# A nanobody against the strand surface of a nucleoside transporter

The target, a nucleoside transporter from Enterobacterales: MKEGIYTVVFESSQQSVGEGVVVINNGRVHGGDMAFTIRGIMKRPVMELEVHYYNRDIPSVLGMEEDYWLEMSYREAGEGRYVFSGHVKGHPERMLKACAVFLTPLLK

The starting binder, a 116-residue nanobody: QLQLVESGGGLVQAGGSMRLSCAASGTILAYDMGWHRQAPGKQRELVAKIIIITTTYDDSVKGRFTISRDNTKNTVYLQMNSLKVEDTAVYYCAAASLMDDDATYWGQGTQVTVSS

Modelled complex:
């Protein structure tokens, strides 16, 4: 995955949609949105993302009340896009899809 | 299943302006939203597309047409200025899923007629 800053749109199996920003650097993903932070290592076939729910004023798109891990796979979809699919670890019915779109390279 | 309904078409004189609206039955946040048109005897062609915040225009409409979206109203707009007779067509709203390459939805279209 190209190093850089990405905008992310995500959609849950519970019909909630959200937006966020992630940074891809040195094989690692860092980022979040108005409610969560996300950290993980880019890995195939499945990567794990640590999700920290820091702003309880914003409802979870996945219906989770506490911190959790996502198990995600991803593919390149062309035009600077990457599509992610997965679920909450231990809760396979709580599915998430996301599209990350490249915005800008990192500073040197 | 996302449903799309276009409105705002009609008859307008060349040089005039018109605004098309496309109302969606659900959230459009996870979709590429676009306007296409089909003139008599021609194939349907892309006019304008908006991916999250990035806009793309056909060369024939650059500087005259503006696509925009209001995610809180689940609505996409096409502002058409300096209209030409060549812009006469049926205009279709389209939504293509950002996550599923096979999920594309179309409205029924709205007629735009530009008279000289």
């Amino acid at each position: 995955m190209k190093e850089g800053i990405y905008t992310v749109v995500f959609e849950s199996s519970q019909q909630s949609v959200g937006e966020g920003v992630v940074v891809i650097n040195n094989g690692r993903v860092h980022g979040g949105d108005m409610a969560f932070t996300i950290r993980g290592i880019m890995k195939r076939p499945v990567m794990e993302l640590e999700v920290h729910y820091y702003n309880r004023d914003i409802p979870s798109v996945l219906g989770m009340e506490e911190d959790y891990w996502l198990e995600m796979s991803y593919r390149e979809a062309g035009e600077g896009r990457y599509v992610f699919s997965g679920h909450v670890k231990g809760h396979p019915e709580r599915m998430l899809k996301a599209c990350a779109v490249f915005l800008t390279p990192l500073l040197k | 299943q996302l449903q799309l309904v276009e409105s705002g078409g009609g008859l307008v004189q060349a040089g005039g302006s018109m605004r098309l609206s496309c109302a969606a039955s659900g959230t459009i946040l996870a979709y590429d939203m676009g306007w296409h048109r089909q003139a008599p005897g021609k194939q349907r062609e892309l006019v304008a597309k908006i991916i999250i915040i990035t806009t793309t225009y056909d060369d024939s409409v650059k500087g005259r047409f503006t696509i925009s979206r209001d995610n809180t109203k689940n609505t996409v707009y096409l502002q058409m200025n300096s209209l030409k007779v060549e812009d006469t067509a049926v205009y279709y709203c389209a939504a293509a899923s950002l996550m599923d390459d096979d999920a594309t939805y179309w409205g029924q279209g709205t007629q735009v007629t530009v008279s000289s």

The site lay mostly on the target's beta strands. It included nonpolar residues such as Val9, Val17, Cys99 and Val101, the acidic Glu11, Glu19 and Glu79, and the basic Arg75, Arg81 and Lys97. The nanobody met it with its three binding loops, CDR1, CDR2 and CDR3. Numbering runs sequentially along each chain and follows no antibody scheme. All structures and binding changes were computed predictions, not measurements.

## CDR1 beside the target's Glu19

The first variant had asparagine in place of the binder's Leu29, which rested against the target's Val9, Val17, Gly18 and Glu19. It was predicted to bind about as well as the starting design. Asn29 kept the Val17 contact, and both it and the binder's Asn71 hydrogen-bonded to Glu19, perhaps offsetting the lost packing.

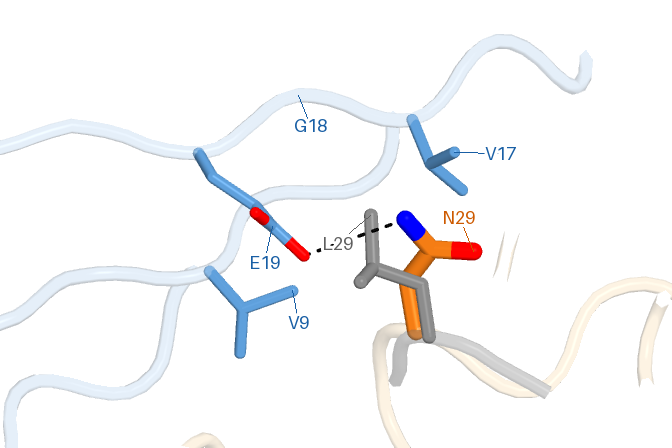
Asparagine (orange) in place of the binder's Leu29 (gray), with the target's Val9, Val17, Gly18 and Glu19 (blue). In every panel, a dashed line is a polar contact in that particular model; the text follows the consensus of the predictions, so the two can differ.

Arginine in place of the same leucine was probably indistinguishable from the start in predicted binding. Arg29 lay against the target's Val17 and Glu19 and formed a salt bridge with the latter. Again a polar interaction seemed to repay the lost packing and no more, so Leu29 stayed.

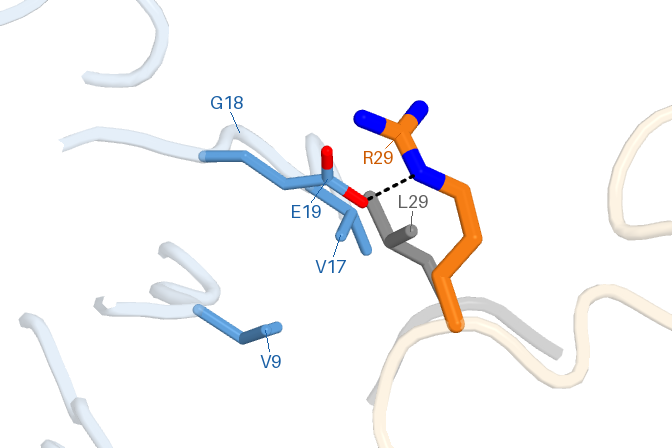
Arginine in place of the binder's Leu29, with the target's Val9, Val17, Gly18 and Glu19.

## CDR3, CDR1 and the charged residues

Next came arginine in place of the binder's Ser97, which had no consistent contact with the target. Under this edit, predicted affinity moved upward, and the variant became the best design so far. Arg97 formed a salt bridge with the target's Glu11, probably because its long, positive side chain reached an acid that serine could not. Nearby, the binder's Leu98 gained a backbone hydrogen bond to the target's Arg81, while the binder's Asp101 lost its salt bridge to Arg75.

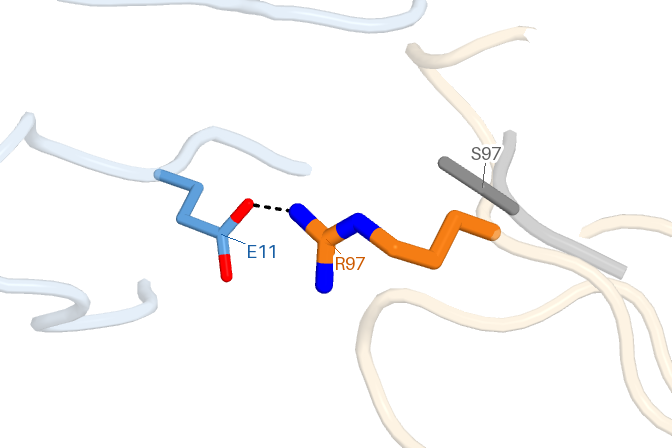
Arginine in place of the binder's Ser97, with the target's Glu11.

Keeping Arg97, a variant put glutamate in place of Asp32 and isoleucine in place of Ala103. Asp32 had paired with the target's Arg81 while sitting near the like-charged Glu79; Ala103 had no regular partner. As modeled, the pair appeared to enhance binding, and both edits were carried forward. Glu32 lost the salt bridge and remained near Glu79, and Ile103 made no lasting contact, so their own contacts did not explain the gain. Elsewhere, the binder's Met99 picked up the target's Val9 and Phe10, and the Asp101 bridge returned. CDR3 may have settled better, but neither edit could be credited alone.

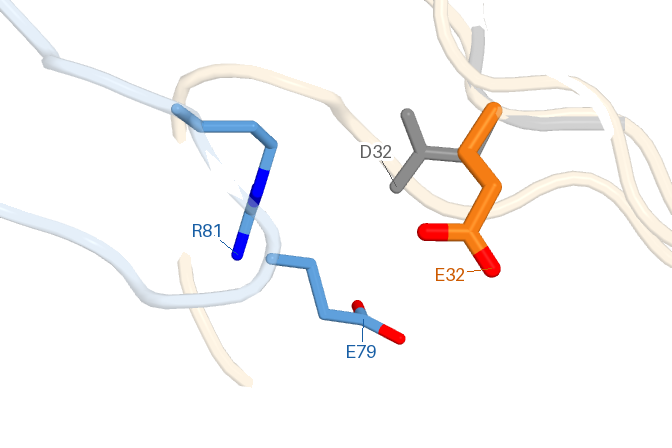
Glutamate in place of the binder's Asp32, with the target's Glu79 and Arg81.

## The loops around the target's Val9

Methionine was then tried in place of the binder's Ala30, which only grazed the target's Val9, Glu11 and Val17. Per the model, this probably lowered affinity relative to the best design so far. Met30 pressed against Val9, Phe10 and Glu11, while the binder's Met99 lost Val9 and Phe10. The two methionines may have competed for one space.

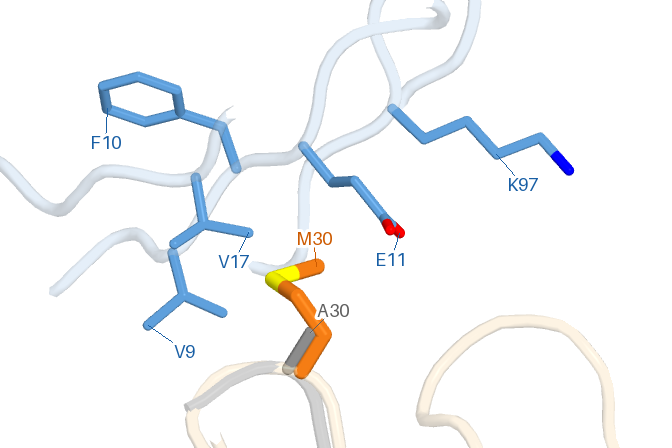
Methionine in place of the binder's Ala30, with the target's Val9, Phe10, Glu11 and Val17.

Another variant combined tyrosine in place of Leu29 with phenylalanine in place of Met99. Leu29 had covered its four original partners, and Met99 the target's Val9, Phe10, Glu11, Val83, Lys97, Ala98 and Cys99. This variant was predicted to be a far worse binder than the best design so far. Tyr29 kept leucine's contacts and added hydrogen bonds to the target's backbone, but Phe99 lost Val9, Phe10 and Val83. A rigid ring may not fit where flexible methionine did, though this pair alone could not apportion the loss.

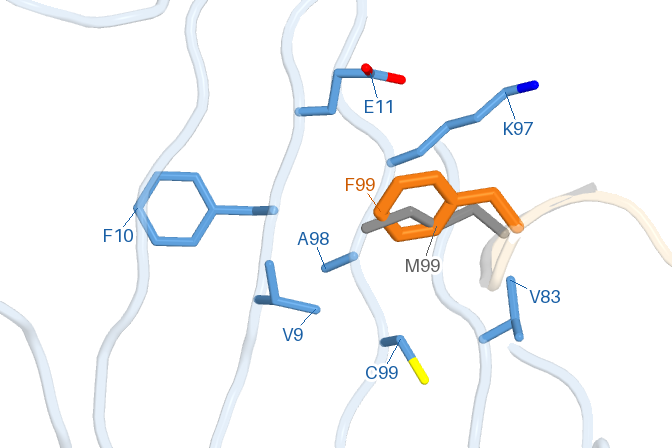
Phenylalanine in place of the binder's Met99, with the target's Val9, Phe10, Val83 and Lys97.

Valine in place of Ile52 came together with glutamine in place of Arg97. Ile52 had touched the target's Val9, Cys99 and Val101, and Arg97 had paired with Glu11. Modeled binding was probably looser than in the best design so far. Val52 touched only the target's Thr7, and Gln97 found no stable partner. Reduced nonpolar contact, the missing charge, or both could have been responsible.

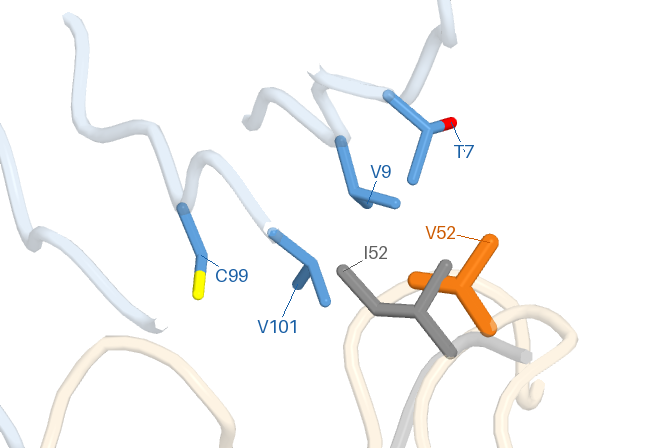
Valine in place of the binder's Ile52, with the target's Thr7, Val9, Cys99 and Val101.

The next variant had phenylalanine in place of the lightly touching Ala30, and leucine in place of Met99, which reached the target's Phe10 and Val83. Under these edits, predicted affinity moved sharply downward. The binder could not be placed with confidence, leaving no reliable contacts to explain the drop.

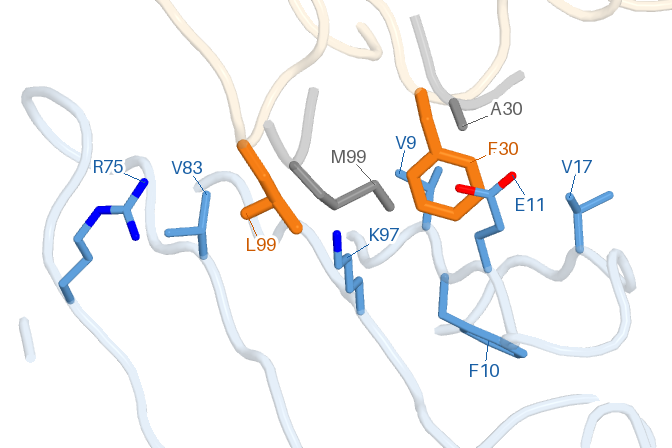
Phenylalanine and leucine in place of the binder's Ala30 and Met99, with the target's Val9, Phe10, Glu11 and Val83.

## CDR2 beside the target's Glu79

Histidine went in place of the binder's Lys49, which formed a salt bridge with the target's Glu79. As modeled, the edit appeared to impair binding. His49 made no persistent contact, and the binder's Ile51 also came away from Glu79. Histidine is shorter and mostly uncharged at neutral pH, which probably cost the bridge. A new one between the binder's Glu32 and the target's Arg81 apparently did not compensate.

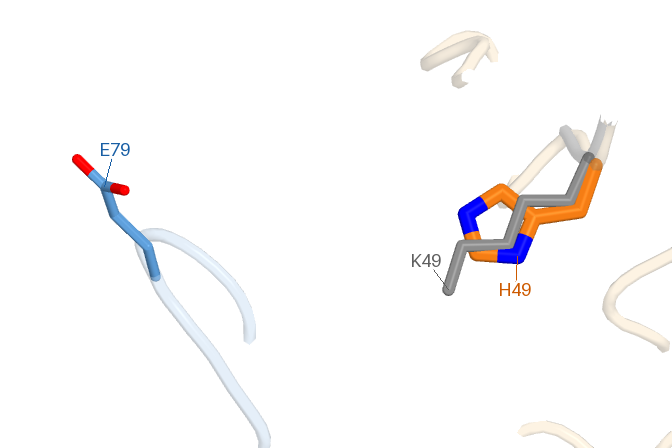
Histidine in place of the binder's Lys49, with the target's Glu79.

## Side chains across the strand face

Leucine in place of the binder's Met99, with its broad spread of contacts, was then tried alone. Per the model, it probably lowered affinity. Leu99 kept the target's Glu11, Lys97, Ala98 and Cys99 but, like phenylalanine, missed Val9, Phe10 and Val83. Methionine's unbranched reach therefore seemed to matter beyond simple hydrophobicity. The larger loss when Phe30 accompanied this edit suggested that the ring had done further harm.

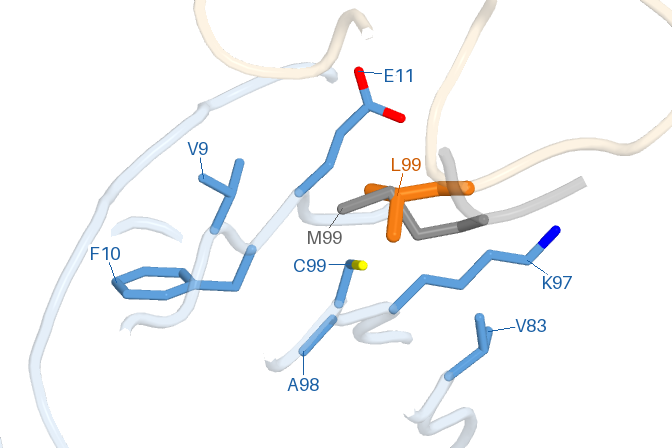
Leucine in place of the binder's Met99, with the target's Val9, Phe10, Val83 and Cys99.

That edit was next paired with serine in place of Leu29, which lay across the target's Val9, Val17, Gly18 and Glu19. The variant was predicted to be a far worse binder than the best design so far. Leu99 behaved as before, and Ser29 only brushed the surface. Serine probably deepened the loss because it gave up packing without the bond to Glu19 that asparagine and arginine had supplied.

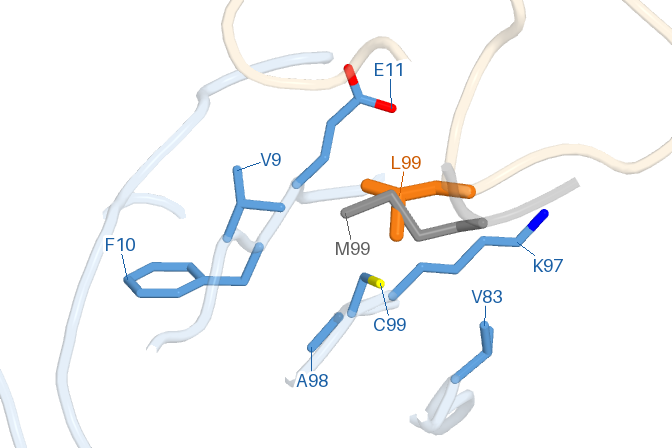
Leucine in place of the binder's Met99, with the target's Phe10, Glu11, Val83 and Lys97.

Tyrosine in place of Leu29, over those same four target residues, was also tried alone. Computed binding was probably looser than in the best design so far. Tyr29 retained all four contacts and hydrogen-bonded to Gly18 and Glu19, so its own interactions did not explain the result. The binder's Ile51 and Ile52 lost the target's Glu79 and Cys99 respectively, hinting that the bulky ring shifted CDR2. The loss was smaller than with Phe99 alongside, suggesting that both edits in that pair had hurt.

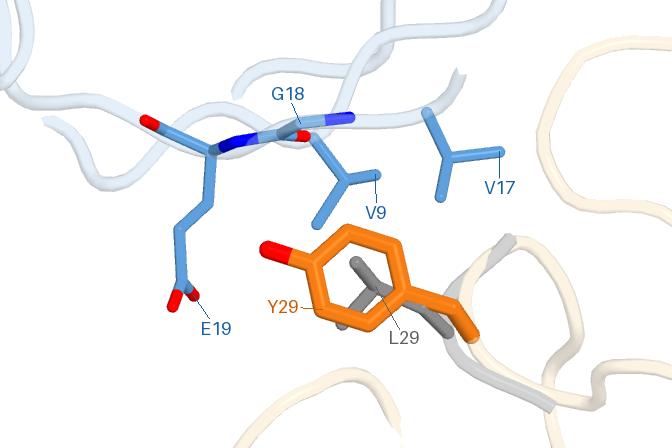
Tyrosine in place of the binder's Leu29, with the target's Val9, Val17, Gly18 and Glu19.

Histidine followed in place of the binder's Ile52, which sat on the target's Val9, Cys99 and Val101. Under this edit, predicted affinity moved downward. His52 left those residues and hydrogen-bonded to the target's Thr7 and Glu19. Such bonds must compete with water, and probably could not repay the lost nonpolar packing.

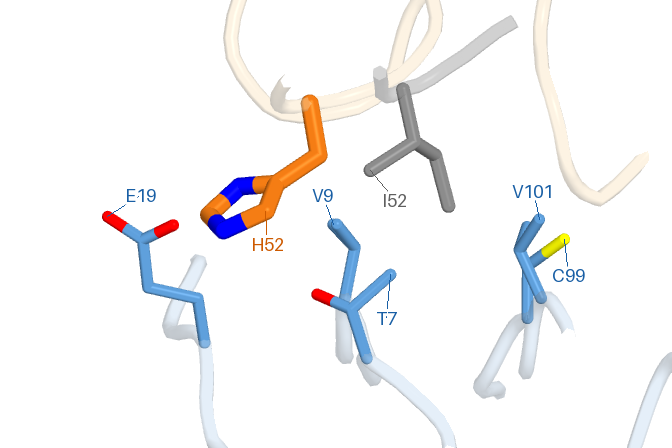
Histidine in place of the binder's Ile52, with the target's Thr7, Val9, Glu19, Cys99 and Val101.

Valine was tried in place of the binder's Ala30, which skimmed the target's Val9, Glu11 and Val17. As modeled, it appeared to enhance binding, and it joined Arg97, Glu32 and Ile103 in the best design so far. Val30 packed against all three residues, and the binder's Thr27 regained Val17. The binder's Met99 gave up Val9 but kept Phe10. Valine seemed large enough to fill the gap, yet compact enough to avoid the crowding suspected with Met30.

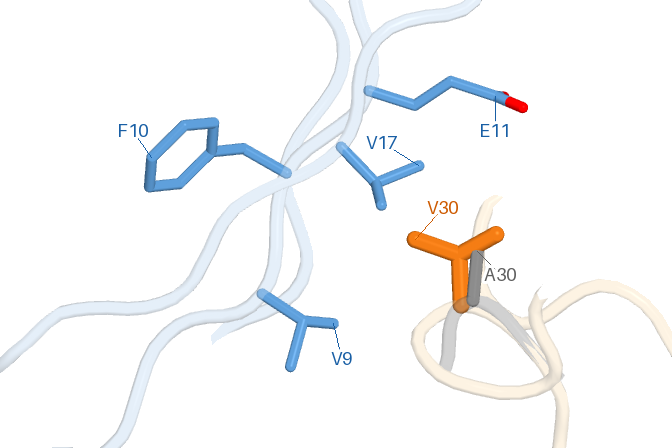
Valine in place of the binder's Ala30, with the target's Val9, Phe10, Glu11 and Val17.

## Beside the target's Glu11 and Arg75

Lysine then went in place of Val30, which contacted the target's Val9, Glu11 and Val17. Per the model, this probably lowered affinity by a large margin. Lys30 formed a salt bridge with Glu11 but lost Val9, and the binder's Thr27 and Leu29 each lost a contact. A long, charged side chain probably fitted poorly in this partly nonpolar space, and Glu11 already had a partner in the binder's Arg97.

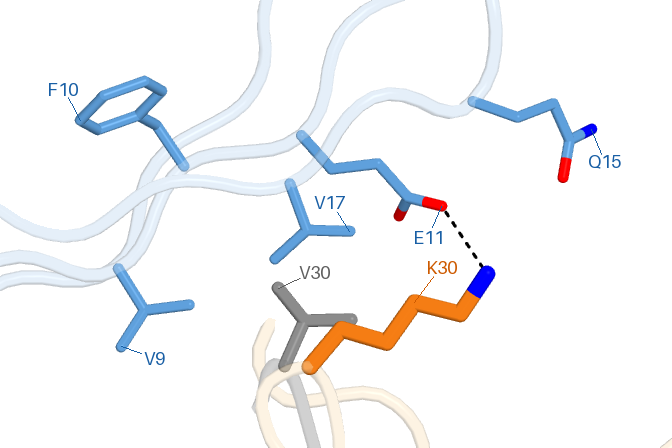
Lysine in place of the binder's Val30, with the target's Val9, Glu11 and Val17.

Leucine was tried in place of the binder's Asp101, which formed a salt bridge with the target's Arg75. This variant was predicted to be a worse binder than the best design so far. Leu101 leaned on the target's Arg81 instead, apparently a poor exchange for a matched pair of charges.

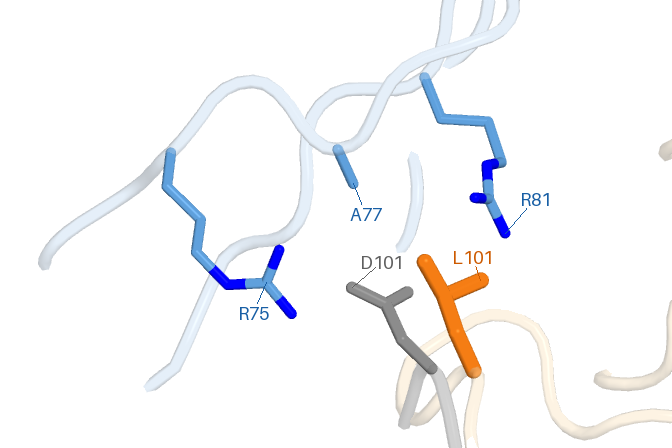
Leucine in place of the binder's Asp101, with the target's Arg75, Ala77 and Arg81.

## The whole interface

The best design overall carried Val30, Glu32, Arg97 and Ile103. Its interface was modeled with confidence, and it was predicted to bind far better than the start.

Its sequence: QLQLVESGGGLVQAGGSMRLSCAASGTILVYEMGWHRQAPGKQRELVAKIIIITTTYDDSVKGRFTISRDNTKNTVYLQMNSLKVEDTAVYYCAAARLMDDDITYWGQGTQVTVSS

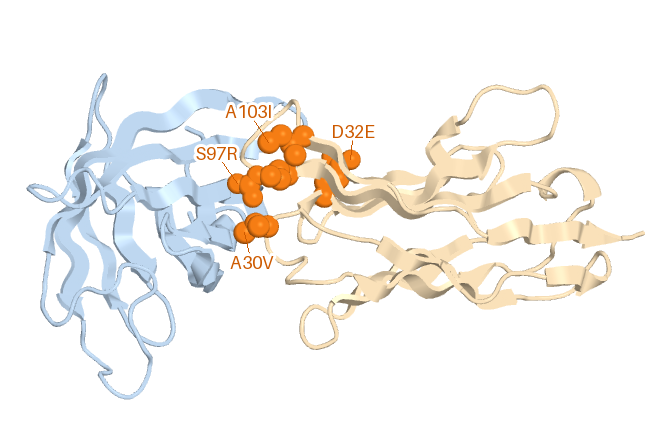
The final complex, with the target pale blue, the binder pale orange and the side chains that differ from the start as orange spheres.

The predictions favored a binder with closely fitted nonpolar side chains: compact valine at 30, isoleucine at 52 over the target's Val9, Cys99 and Val101, and flexible methionine at 99 reaching the target's Phe10 and Val83. Leucine suited position 29, although asparagine and arginine matched it in the starting design. Around this core, they favored complementary charges, with the binder's Lys49, Arg97 and Asp101 facing the target's Glu79, Glu11 and Arg75. Glu32 and Ile103 were supported only as a pair.

They disfavored long or bulky residues at binder position 30, tyrosine or serine at 29, leucine or phenylalanine at 99, histidine at 52, and removal of the charges at 49 and 101. A new hydrogen bond or salt bridge brought no predicted gain when the edited residue gave up core packing to make it.